A nanobody against a Streptomyces helix-turn-helix regulator

The starting design was a 116-residue nanobody that sat against its target, a helix-turn-helix transcriptional regulator from Streptomyces, using all three CDRs and part of its framework. The structures and outcomes described here are computed predictions, and none has been checked by experiment.

Target sequence, possibly a single domain of the protein: MIRSGGRGALSAPQAYALGHRLREVREEQGLTRGQAADAAALFPTWISQIEGGEIHDLETVRAYARALGARVTGPRVMGARTARVRRP

Starting nanobody: QVQLVESGGGLVQPRGSLRLSCAASGFTDGFDGMSWYRQAPGKEREMVSTIIISSGASNYSDSVKGRFTISRDNAKNTVYLHMNSLKPEDTAVYYCNAKDGDRNPWGQGTQVTVSS

This is the structural model for those sequences.
């Protein structure tokens, strides 16, 4: 398998787990994929692909996570909360 | 202070080419990506292309795919939009944008006009 992305290519299980977690984070914030794409300055198709586990470039996934107020540490999403006052 | 400066616009004939530049300064941490948008008179601003700075991963709108190429020069903190096979419908003000924390500045843009 050829890996892309210079600083970290995600394995298929990692991309799947991160993508599904980020989808949950977006949904907890009450955002559509279009709204999330606007907030991230990323294409909506990229959002769909990330959430479906199709994007293996870690930095692309990190950019999306950061737009949602979360961090990706290795295969994990950390710091993410709902869009309510309980966001640490 | 984050600043983004667009340049390289102008008047060009159909099927011509231009290279737009977006020079970034004042970023304290690396920013994730840089995007080009455009806005034609009477239309909403639309995203044209995005590049992830650290990896080089890039994407394009369907309307420019195959004709435009986004690239980066990280040493100069500059992103380029290479526009080829230009059409009158590409006429617009072109803006670059990058997020730095909660900051999301927009510059004045650079005008691209493709004559008929």
């Amino acid at each position: 398998m050829i890996r892309s992305g210079g600083r970290g290519a995600l394995s298929a299980p990692q991309a799947y787990a991160l993508g599904h977690r980020l989808r949950e984070v977006r949904e907890e914030q009450g955002l559509t994929r279009g709204q999330a794409a606007d907030a991230a300055a990323l294409f909506p198709t990229w959002i769909s692909q990330i959430e479906g586990g199709e994007i293996h470039d870690l930095e692309t996934v990190r950019a999306y996570a950061r737009a949602l107020g979360a961090r990706v540490t290795g295969p994990r999403v950390m710091g993410a909360r709902t869009a309510r006052v309980r966001r640490p | 202070q984050v600043q983004l400066v667009e340049s390289g616009g102008g008047l060009v004939q159909p099927r011509g080419s231009l290279r737009l530049s977006c020079a970034a300064s004042g970023f304290t941490d690396g920013f994730d990506g840089m995007s080009w948008y455009r806005q034609a008179p009477g239309k909403e601003r639309e995203m044209v292309s995005t590049i992830i700075i650290s990896s080089g991963a890039s994407n394009y709108s369907d309307s420019v795919k195959g004709r435009f190429t986004i690239s980066r020069d990280n040493a100069k903190n500059t992103v380029y939009l290479h526009m080829n096979s230009l059409k009158p419908e590409d006429t617009a003000v072109y803006y670059c944008n990058a997020k730095d924390g909660d900051r999301n500045p927009w510059g004045q843009g650079t005008q691209v006009t493709v004559s008929s």

Numbering runs sequentially along each chain and follows no antibody scheme. The nanobody's framework residue M47 lay against target A41, L42 and F43, and S61 also met F43. CDR2 covered target W46 and reached the acidic pair D57 and E59. CDR1 formed a salt bridge with target R66, while CDR1 and CDR3 both hydrogen-bonded to the target backbone along A39 to A41. Each trial made its swaps in the incumbent, the best design up to that point, and was judged against it.

Trial 1 was D32W+I52L. In the nanobody's CDR1, D32 rested against target A63 and R66 and made the salt bridge with the arginine. In CDR2, I52 lay against target W46, E59 and T60. The sequence containing both swaps was predicted to bind much more loosely, and it was dropped. Neither new residue could be placed with confidence. Tryptophan gives up the negative charge and adds bulk, while leucine branches at a different carbon from isoleucine, so either could have upset the fit.

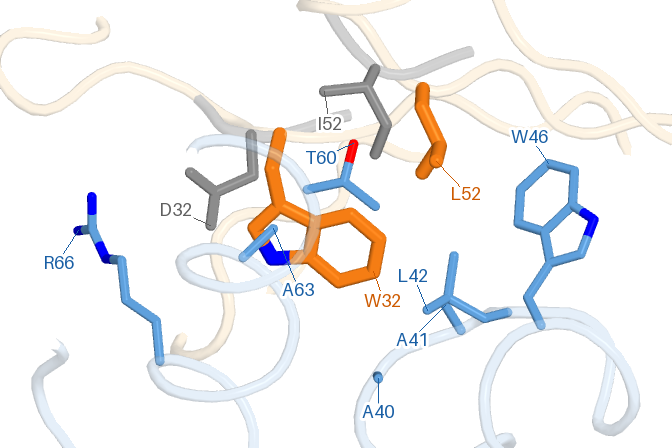
D32W+I52L near target W46, T60, A63 and R66, with old side chains in gray, new ones in orange and target residues in blue. Only one of the repeated predictions is pictured each time, with dashes for its possible hydrogen bonds; the text counts only contacts that most of the models share.

Trial 2, D32H+S54Y, replaced the same aspartate along with CDR2 S54, which touched target E59 and hydrogen-bonded to it. Predicted binding went down, and the incumbent stayed. No reliable pose emerged. Histidine cannot offer R66 a negative charge, and tyrosine carries its hydroxyl much farther out than serine does, so both polar contacts may have suffered.

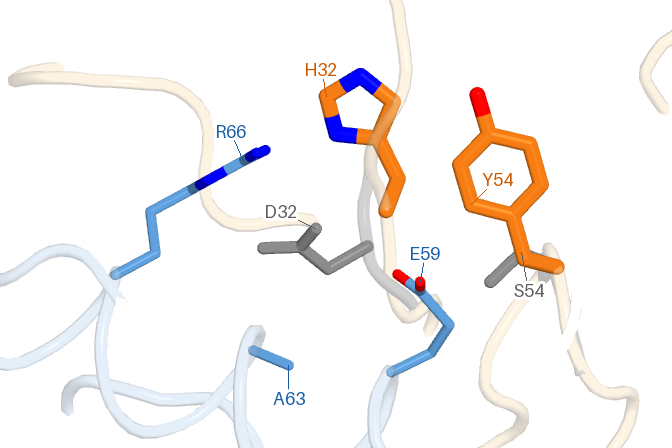
D32H+S54Y with target E59, A63 and R66.

Trial 3 tested D32I alone, changing only the nanobody's partner for target A63 and R66. For modelled binding, the swap was strongly detrimental and was not kept. The complex had no dependable arrangement, but the loss could be assigned to this one position. A hydrocarbon side chain cannot pair with arginine, which suggested that the salt bridge mattered more than simply filling the space beside A63.

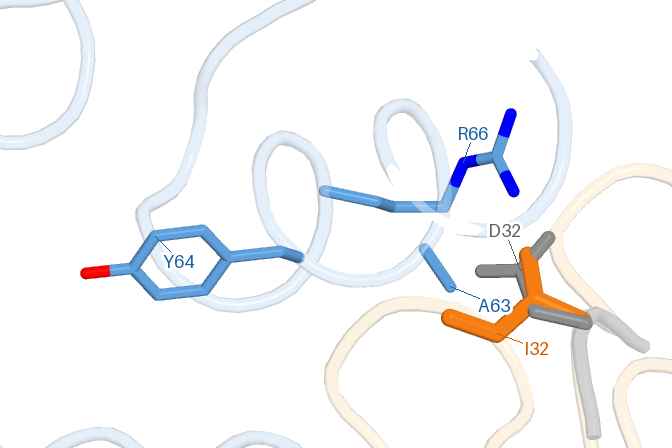
D32I overlaid on the incumbent's pose, beside target A63, Y64 and R66.

Trial 4 was I52F+N59L, both in CDR2. I52 contacted target W46, E59 and T60, and N59 lay against the aromatic pair F43 and W46. The predicted direction of binding was steeply downward, and the pair was discarded. The variant's position on the target was uncertain. Although hydrophobic side chains often suit aromatic neighbors, phenylalanine may have been too large here, or the amide of N59 may have been needed.

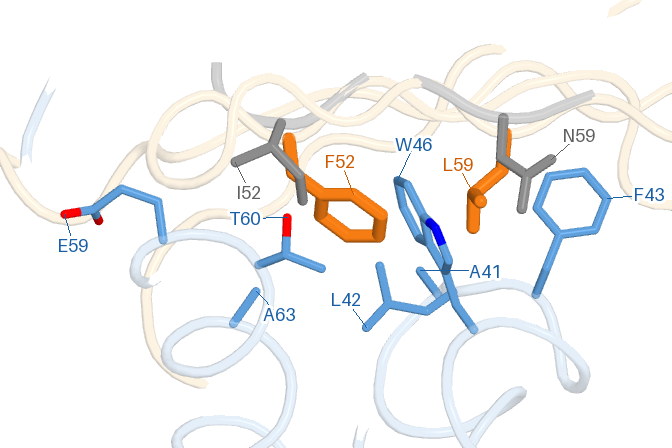
I52F+N59L overlaid on the incumbent's pose, near target F43, W46, E59 and T60.

Trial 5, S54V+N59Y, changed the serine bonded to target E59 and the asparagine beside target F43 and W46. The outcome was a large loss of predicted binding, leaving the incumbent in place. The new contacts could not be read reliably. Valine has no hydroxyl to offer the glutamate, and tyrosine could have crowded the target's rings, but the trial did not separate these possibilities.

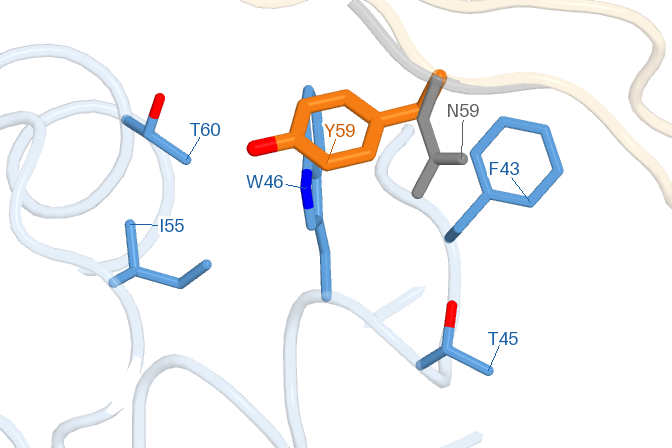
N59Y overlaid on the incumbent's pose, with target F43, T45 and W46.

Trial 6 was S35A, at a CDR1 serine that hydrogen-bonded to the backbone of target A41. The alanine variant was expected to bind more loosely and was set aside. It did not settle into a trustworthy pose. Because the swap removes only the hydroxyl, losing that hydrogen bond was the simplest explanation.

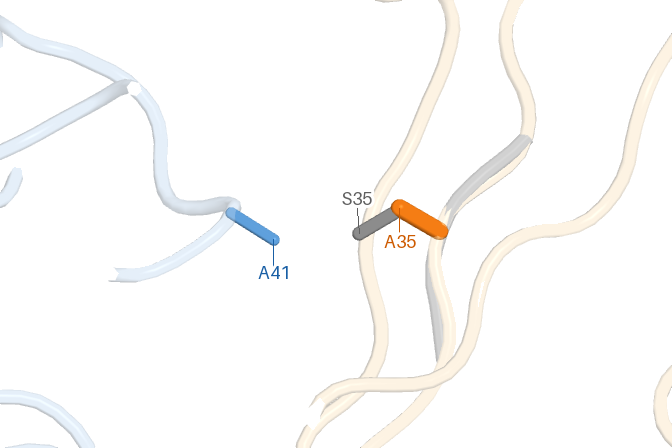
S35A overlaid on the incumbent's pose, next to target A41.

Trial 7 made S55P in CDR2, where the serine hydrogen-bonded to target D57 and leaned against E59. Computed binding fell sharply, and the serine stayed. No placement of the variant was convincing. Proline has neither a hydroxyl nor a backbone NH to donate to a carboxylate, and its ring restricts the backbone, so it may have cost both the bond and the shape of the loop.

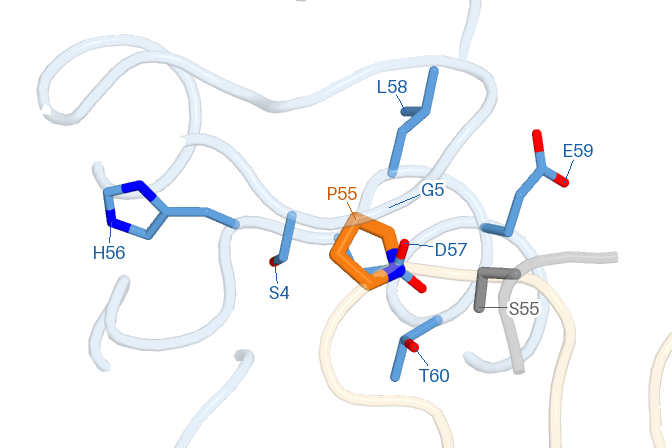
S55P overlaid on the incumbent's pose, among target H56, D57, E59 and T60.

Trial 8, D32Q+S55G, altered the nanobody's salt bridge to target R66 and its hydrogen bond to target D57 together. For predicted binding the pair was highly detrimental, and it was rejected. The pose was again unresolved. Glutamine is polar but uncharged, and glycine has no side chain, so polar anchors on two different loops were probably weakened at once.

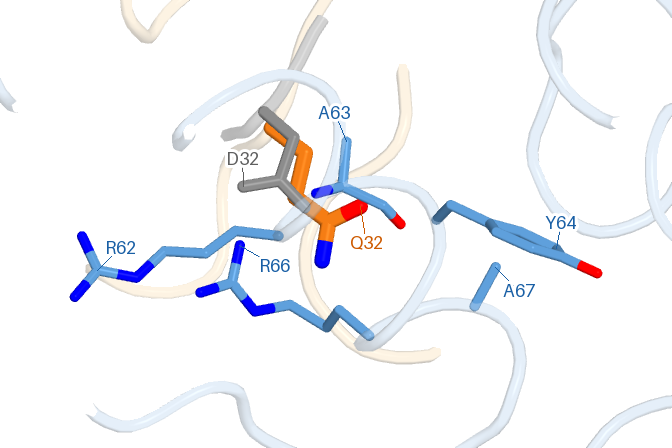
D32Q overlaid on the incumbent's pose, near target R62, A63, R66 and A67.

Trial 9 was I52F+A57S. Nanobody I52 sat against target W46, E59 and T60, while nanobody A57, also in CDR2, only grazed target W46, D57 and T60. Modelled binding moved far downward, and neither swap was kept. There was no firm pose to inspect. Phenylalanine at 52 had now appeared in two large losses, making its bulk a reasonable suspect, though it had a companion swap each time.

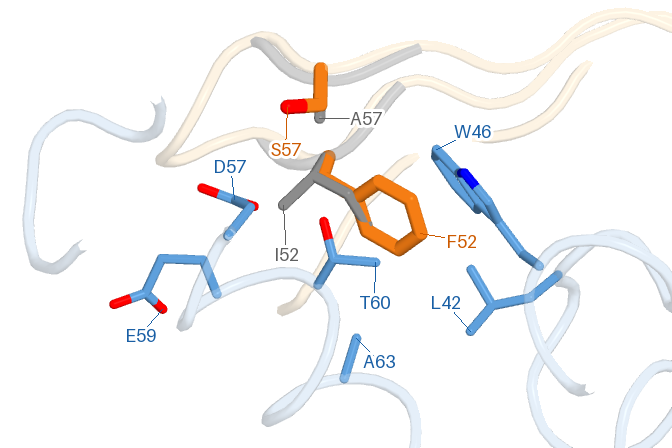
I52F+A57S overlaid on the incumbent's pose, with target W46, D57, E59 and T60.

Trial 10, T50S+N59Q, changed CDR2 residues that both touched target W46, with N59 also meeting F43. The result was a loss of predicted binding, so the starting design remained the incumbent. The variant's contacts were uncertain. Both swaps preserve the polar group, one removing a methyl and the other adding a methylene, which hinted that the fit around the tryptophan depended on side-chain size.

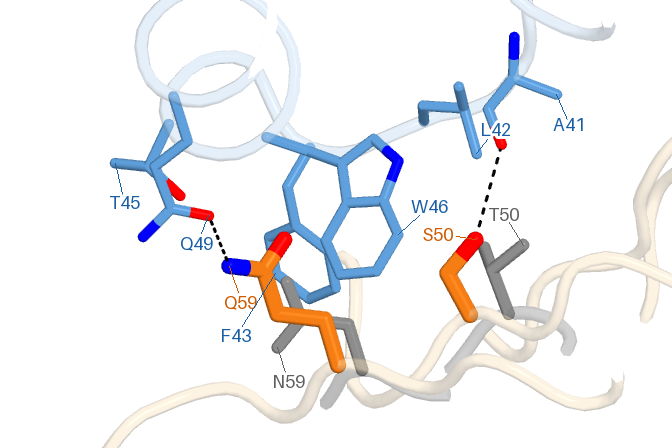
T50S+N59Q near target F43, T45, W46 and Q49.

Trial 11 was S54T+K99R. Nanobody S54 hydrogen-bonded to target E59, and K99 in CDR3 lay against target A39 and A40 while bonding to the backbone of A39. This sequence was predicted to bind much more tightly and became the incumbent. T54 kept both the contact and the hydrogen bond with E59, whereas R99 gave up the lysine's contacts and bonded to the backbone of A41. Unlike the valine and tyrosine tried earlier, threonine keeps a hydroxyl close to the main chain, and its methyl may have steadied the loop. The gain belonged to the pair, since neither swap was made alone.

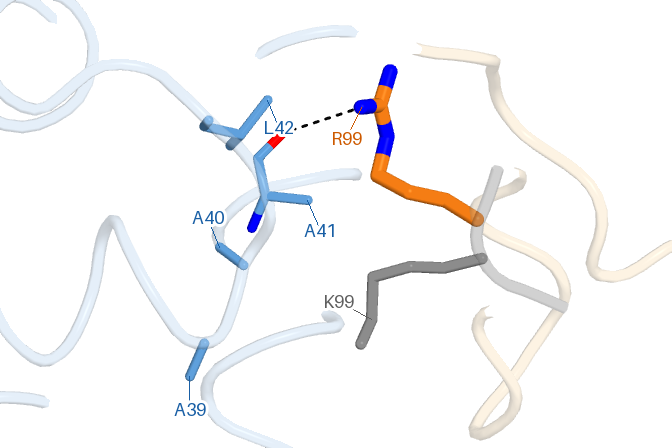
K99R beside target A39, A40, A41 and L42.

Trial 12 made G30R+G33N in CDR1. G30 only brushed target R66, and G33 had no consistent contact with the target. Predicted binding went up, and both swaps were carried forward. N33 hydrogen-bonded to the backbone of target A40 and A41, while R30 put a positive charge close to target R66, an arrangement that would normally be unfavorable. Elsewhere, nanobody D32 gained packing against R66, and R99 lost its bond to A41. An amide suits exposed backbone groups, so N33 offered the more plausible explanation, but its share was not isolated.

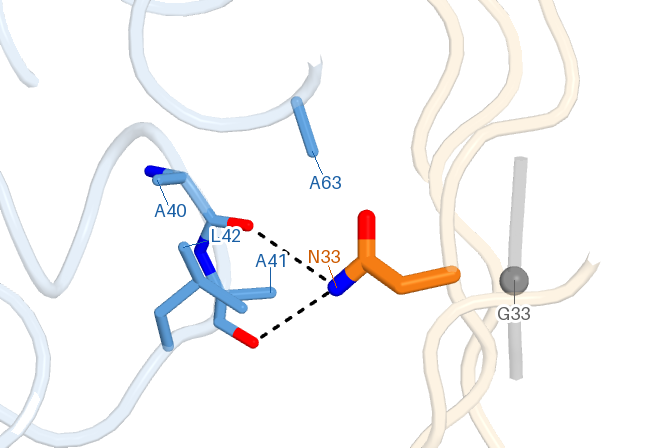
G33N with target A40, A41, L42 and A63.

Trial 13 was A57T, at a nanobody alanine that by now rested against target W46 and D57. For computed binding, the swap was detrimental, and the alanine was retained. T57 still touched W46 and formed a hydrogen bond with target D57, so the contacts did not explain the loss. One possibility was that the position had too little room for anything beyond a methyl.

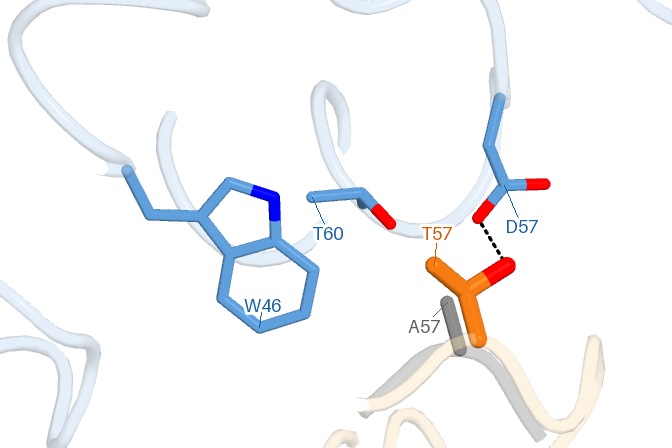
A57T with target W46, D57 and T60.

Trial 14 tested I52T alone, replacing the isoleucine that spanned target W46, E59 and T60. The predicted trend in binding was sharply downward, and the incumbent stood. T52 touched E59 and hydrogen-bonded to T60, but it lost W46 and the nanobody shifted on the target. Threonine keeps isoleucine's branching while being shorter and polar. The new bond apparently could not compensate for the hydrophobic contact with the tryptophan.

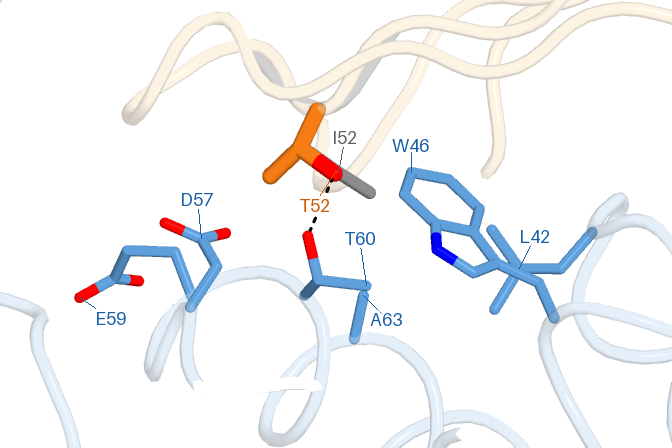
I52T among target W46, D57, E59 and T60.

Trial 15, R99K, returned CDR3 to its original residue. In the incumbent, the arginine bonded to the backbone of target A39 and lay against A40 and A67. The outcome was a gain in predicted binding, and this variant became the incumbent. K99 kept the bond to A39 and the contact with A40 but no longer met A67, so the contacts gave no clear reason for the gain. The slimmer lysine may have fitted better now that N33 occupied the same stretch of target backbone. The result also hinted that S54T had driven the gain in trial 11, although CDR1 had changed in between.

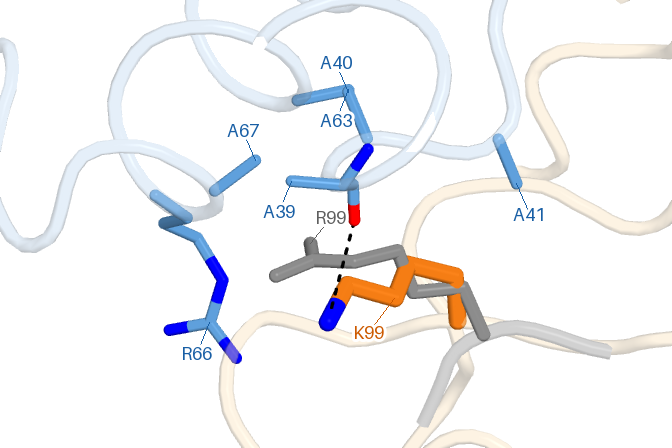
R99K near target A39, A40, A41 and A67.

Trial 16 was D32L+I52V, changing the aspartate at target A63 and R66 and the isoleucine at target W46, E59 and T60. The variant was predicted to bind far more loosely and was dropped. L32 still touched R66 but made no salt bridge, and V52 met A63 in place of the isoleucine's partners. Nanobody T50 picked up a hydrogen bond to the backbone of target A41. The lost charge and the lost tryptophan contact probably both counted, in line with the single swaps in trials 3 and 14.

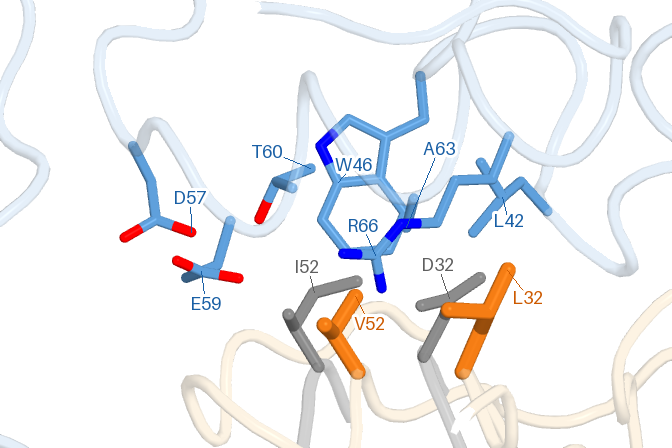
D32L+I52V with target W46, E59, T60, A63 and R66.

Trial 17, I52L+N97D, paired the isoleucine beside target W46, E59 and T60 with a CDR3 asparagine that only skimmed target A41. Expected binding went down steeply, and neither swap was adopted. No credible pose was found. Leucine matches isoleucine in size, so any harm it did probably came from its shape. The aspartate could also have put an uncompensated charge near the target backbone.

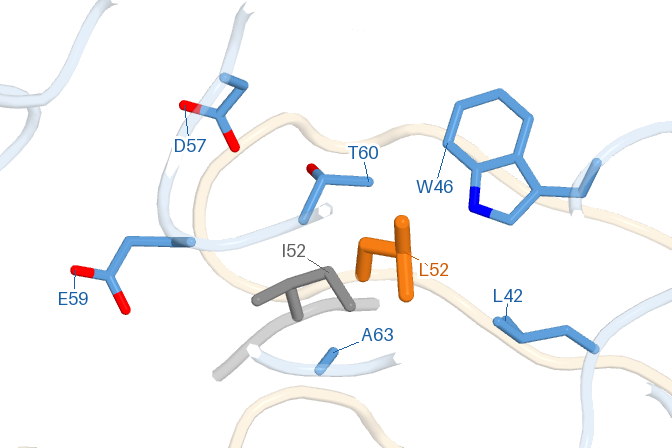
I52L near target L42, W46, E59 and T60.

Trial 18 was S55L+G101L. Nanobody S55 bonded to target D57 and touched E59, while G101 in CDR3 made only glancing contact with target R66. For predicted binding, the pair was severely detrimental, and the incumbent was unchanged. The complex could not be modelled with confidence. Like proline and glycine before it, leucine at 55 removed the hydroxyl that served D57, and replacing G101 may also have strained CDR3.

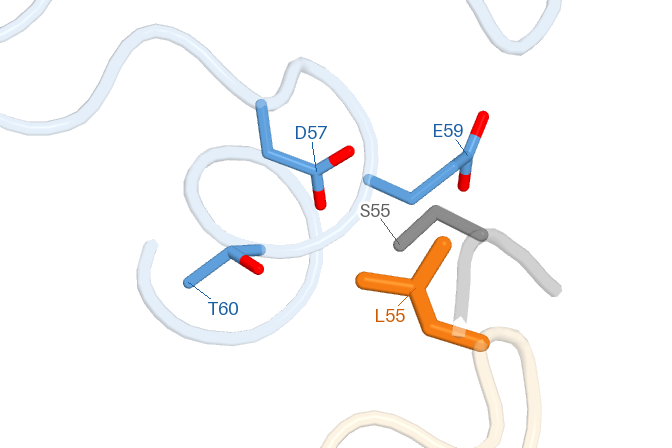
S55L beside target D57, E59 and T60.

The best design overall was the incumbent from trial 15, which differed from the start by G30R+G33N+S54T. It was predicted to bind far better than the starting design, and its interface was modelled with confidence.

Final nanobody: QVQLVESGGGLVQPRGSLRLSCAASGFTDRFDNMSWYRQAPGKEREMVSTIIITSGASNYSDSVKGRFTISRDNAKNTVYLHMNSLKPEDTAVYYCNAKDGDRNPWGQGTQVTVSS

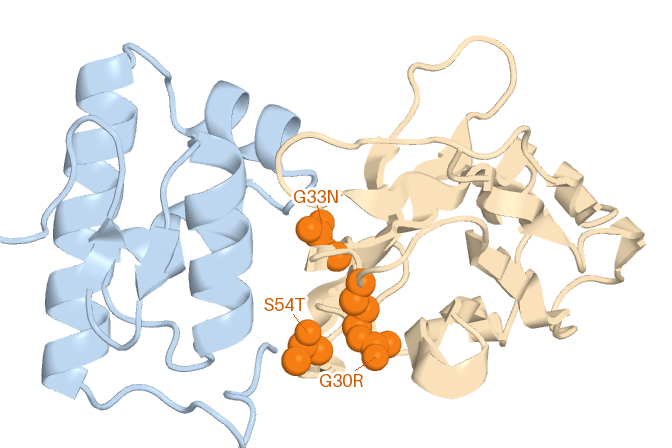
The whole final complex, with the target in pale blue, the nanobody in pale orange and the side chains that differ from the start as orange spheres.

The predictions favor a binder that fits closely over the target's F43 and W46 and makes short polar contacts around them. Nanobody M47, T50, I52, A57, N59 and S61 covered this aromatic patch. Position 52 appeared to need isoleucine's hydrophobic length and shape, since every variant replacing it lost heavily. Alanine was preferred at 57, and no variant changing T50 or N59 helped, though those swaps always came in pairs. M47 and S61 were never varied.

At the charged edges, the predictions favor aspartate at nanobody position 32 facing target R66, and small hydroxyl-bearing residues facing target D57 and E59. Serine suited 55 and threonine suited 54, although T54 ended with a contact to E59 and no hydrogen bond. Along the target backbone from A39 to A41, they favor hydrogen-bonding side chains, namely asparagine at 33 and lysine at 99. Serine at 35 also mattered in the starting design, though it was not among the final contacts. R30 arrived together with N33, and its own value remained unknown.

The predictions argue against removing the charge at 32, stripping the hydroxyls from 54 or 55, and crowding the aromatic patch with larger side chains. They also argue against accepting a swap merely because it adds a hydrogen bond, since threonine made a new one at both 52 and 57 and lowered predicted binding each time.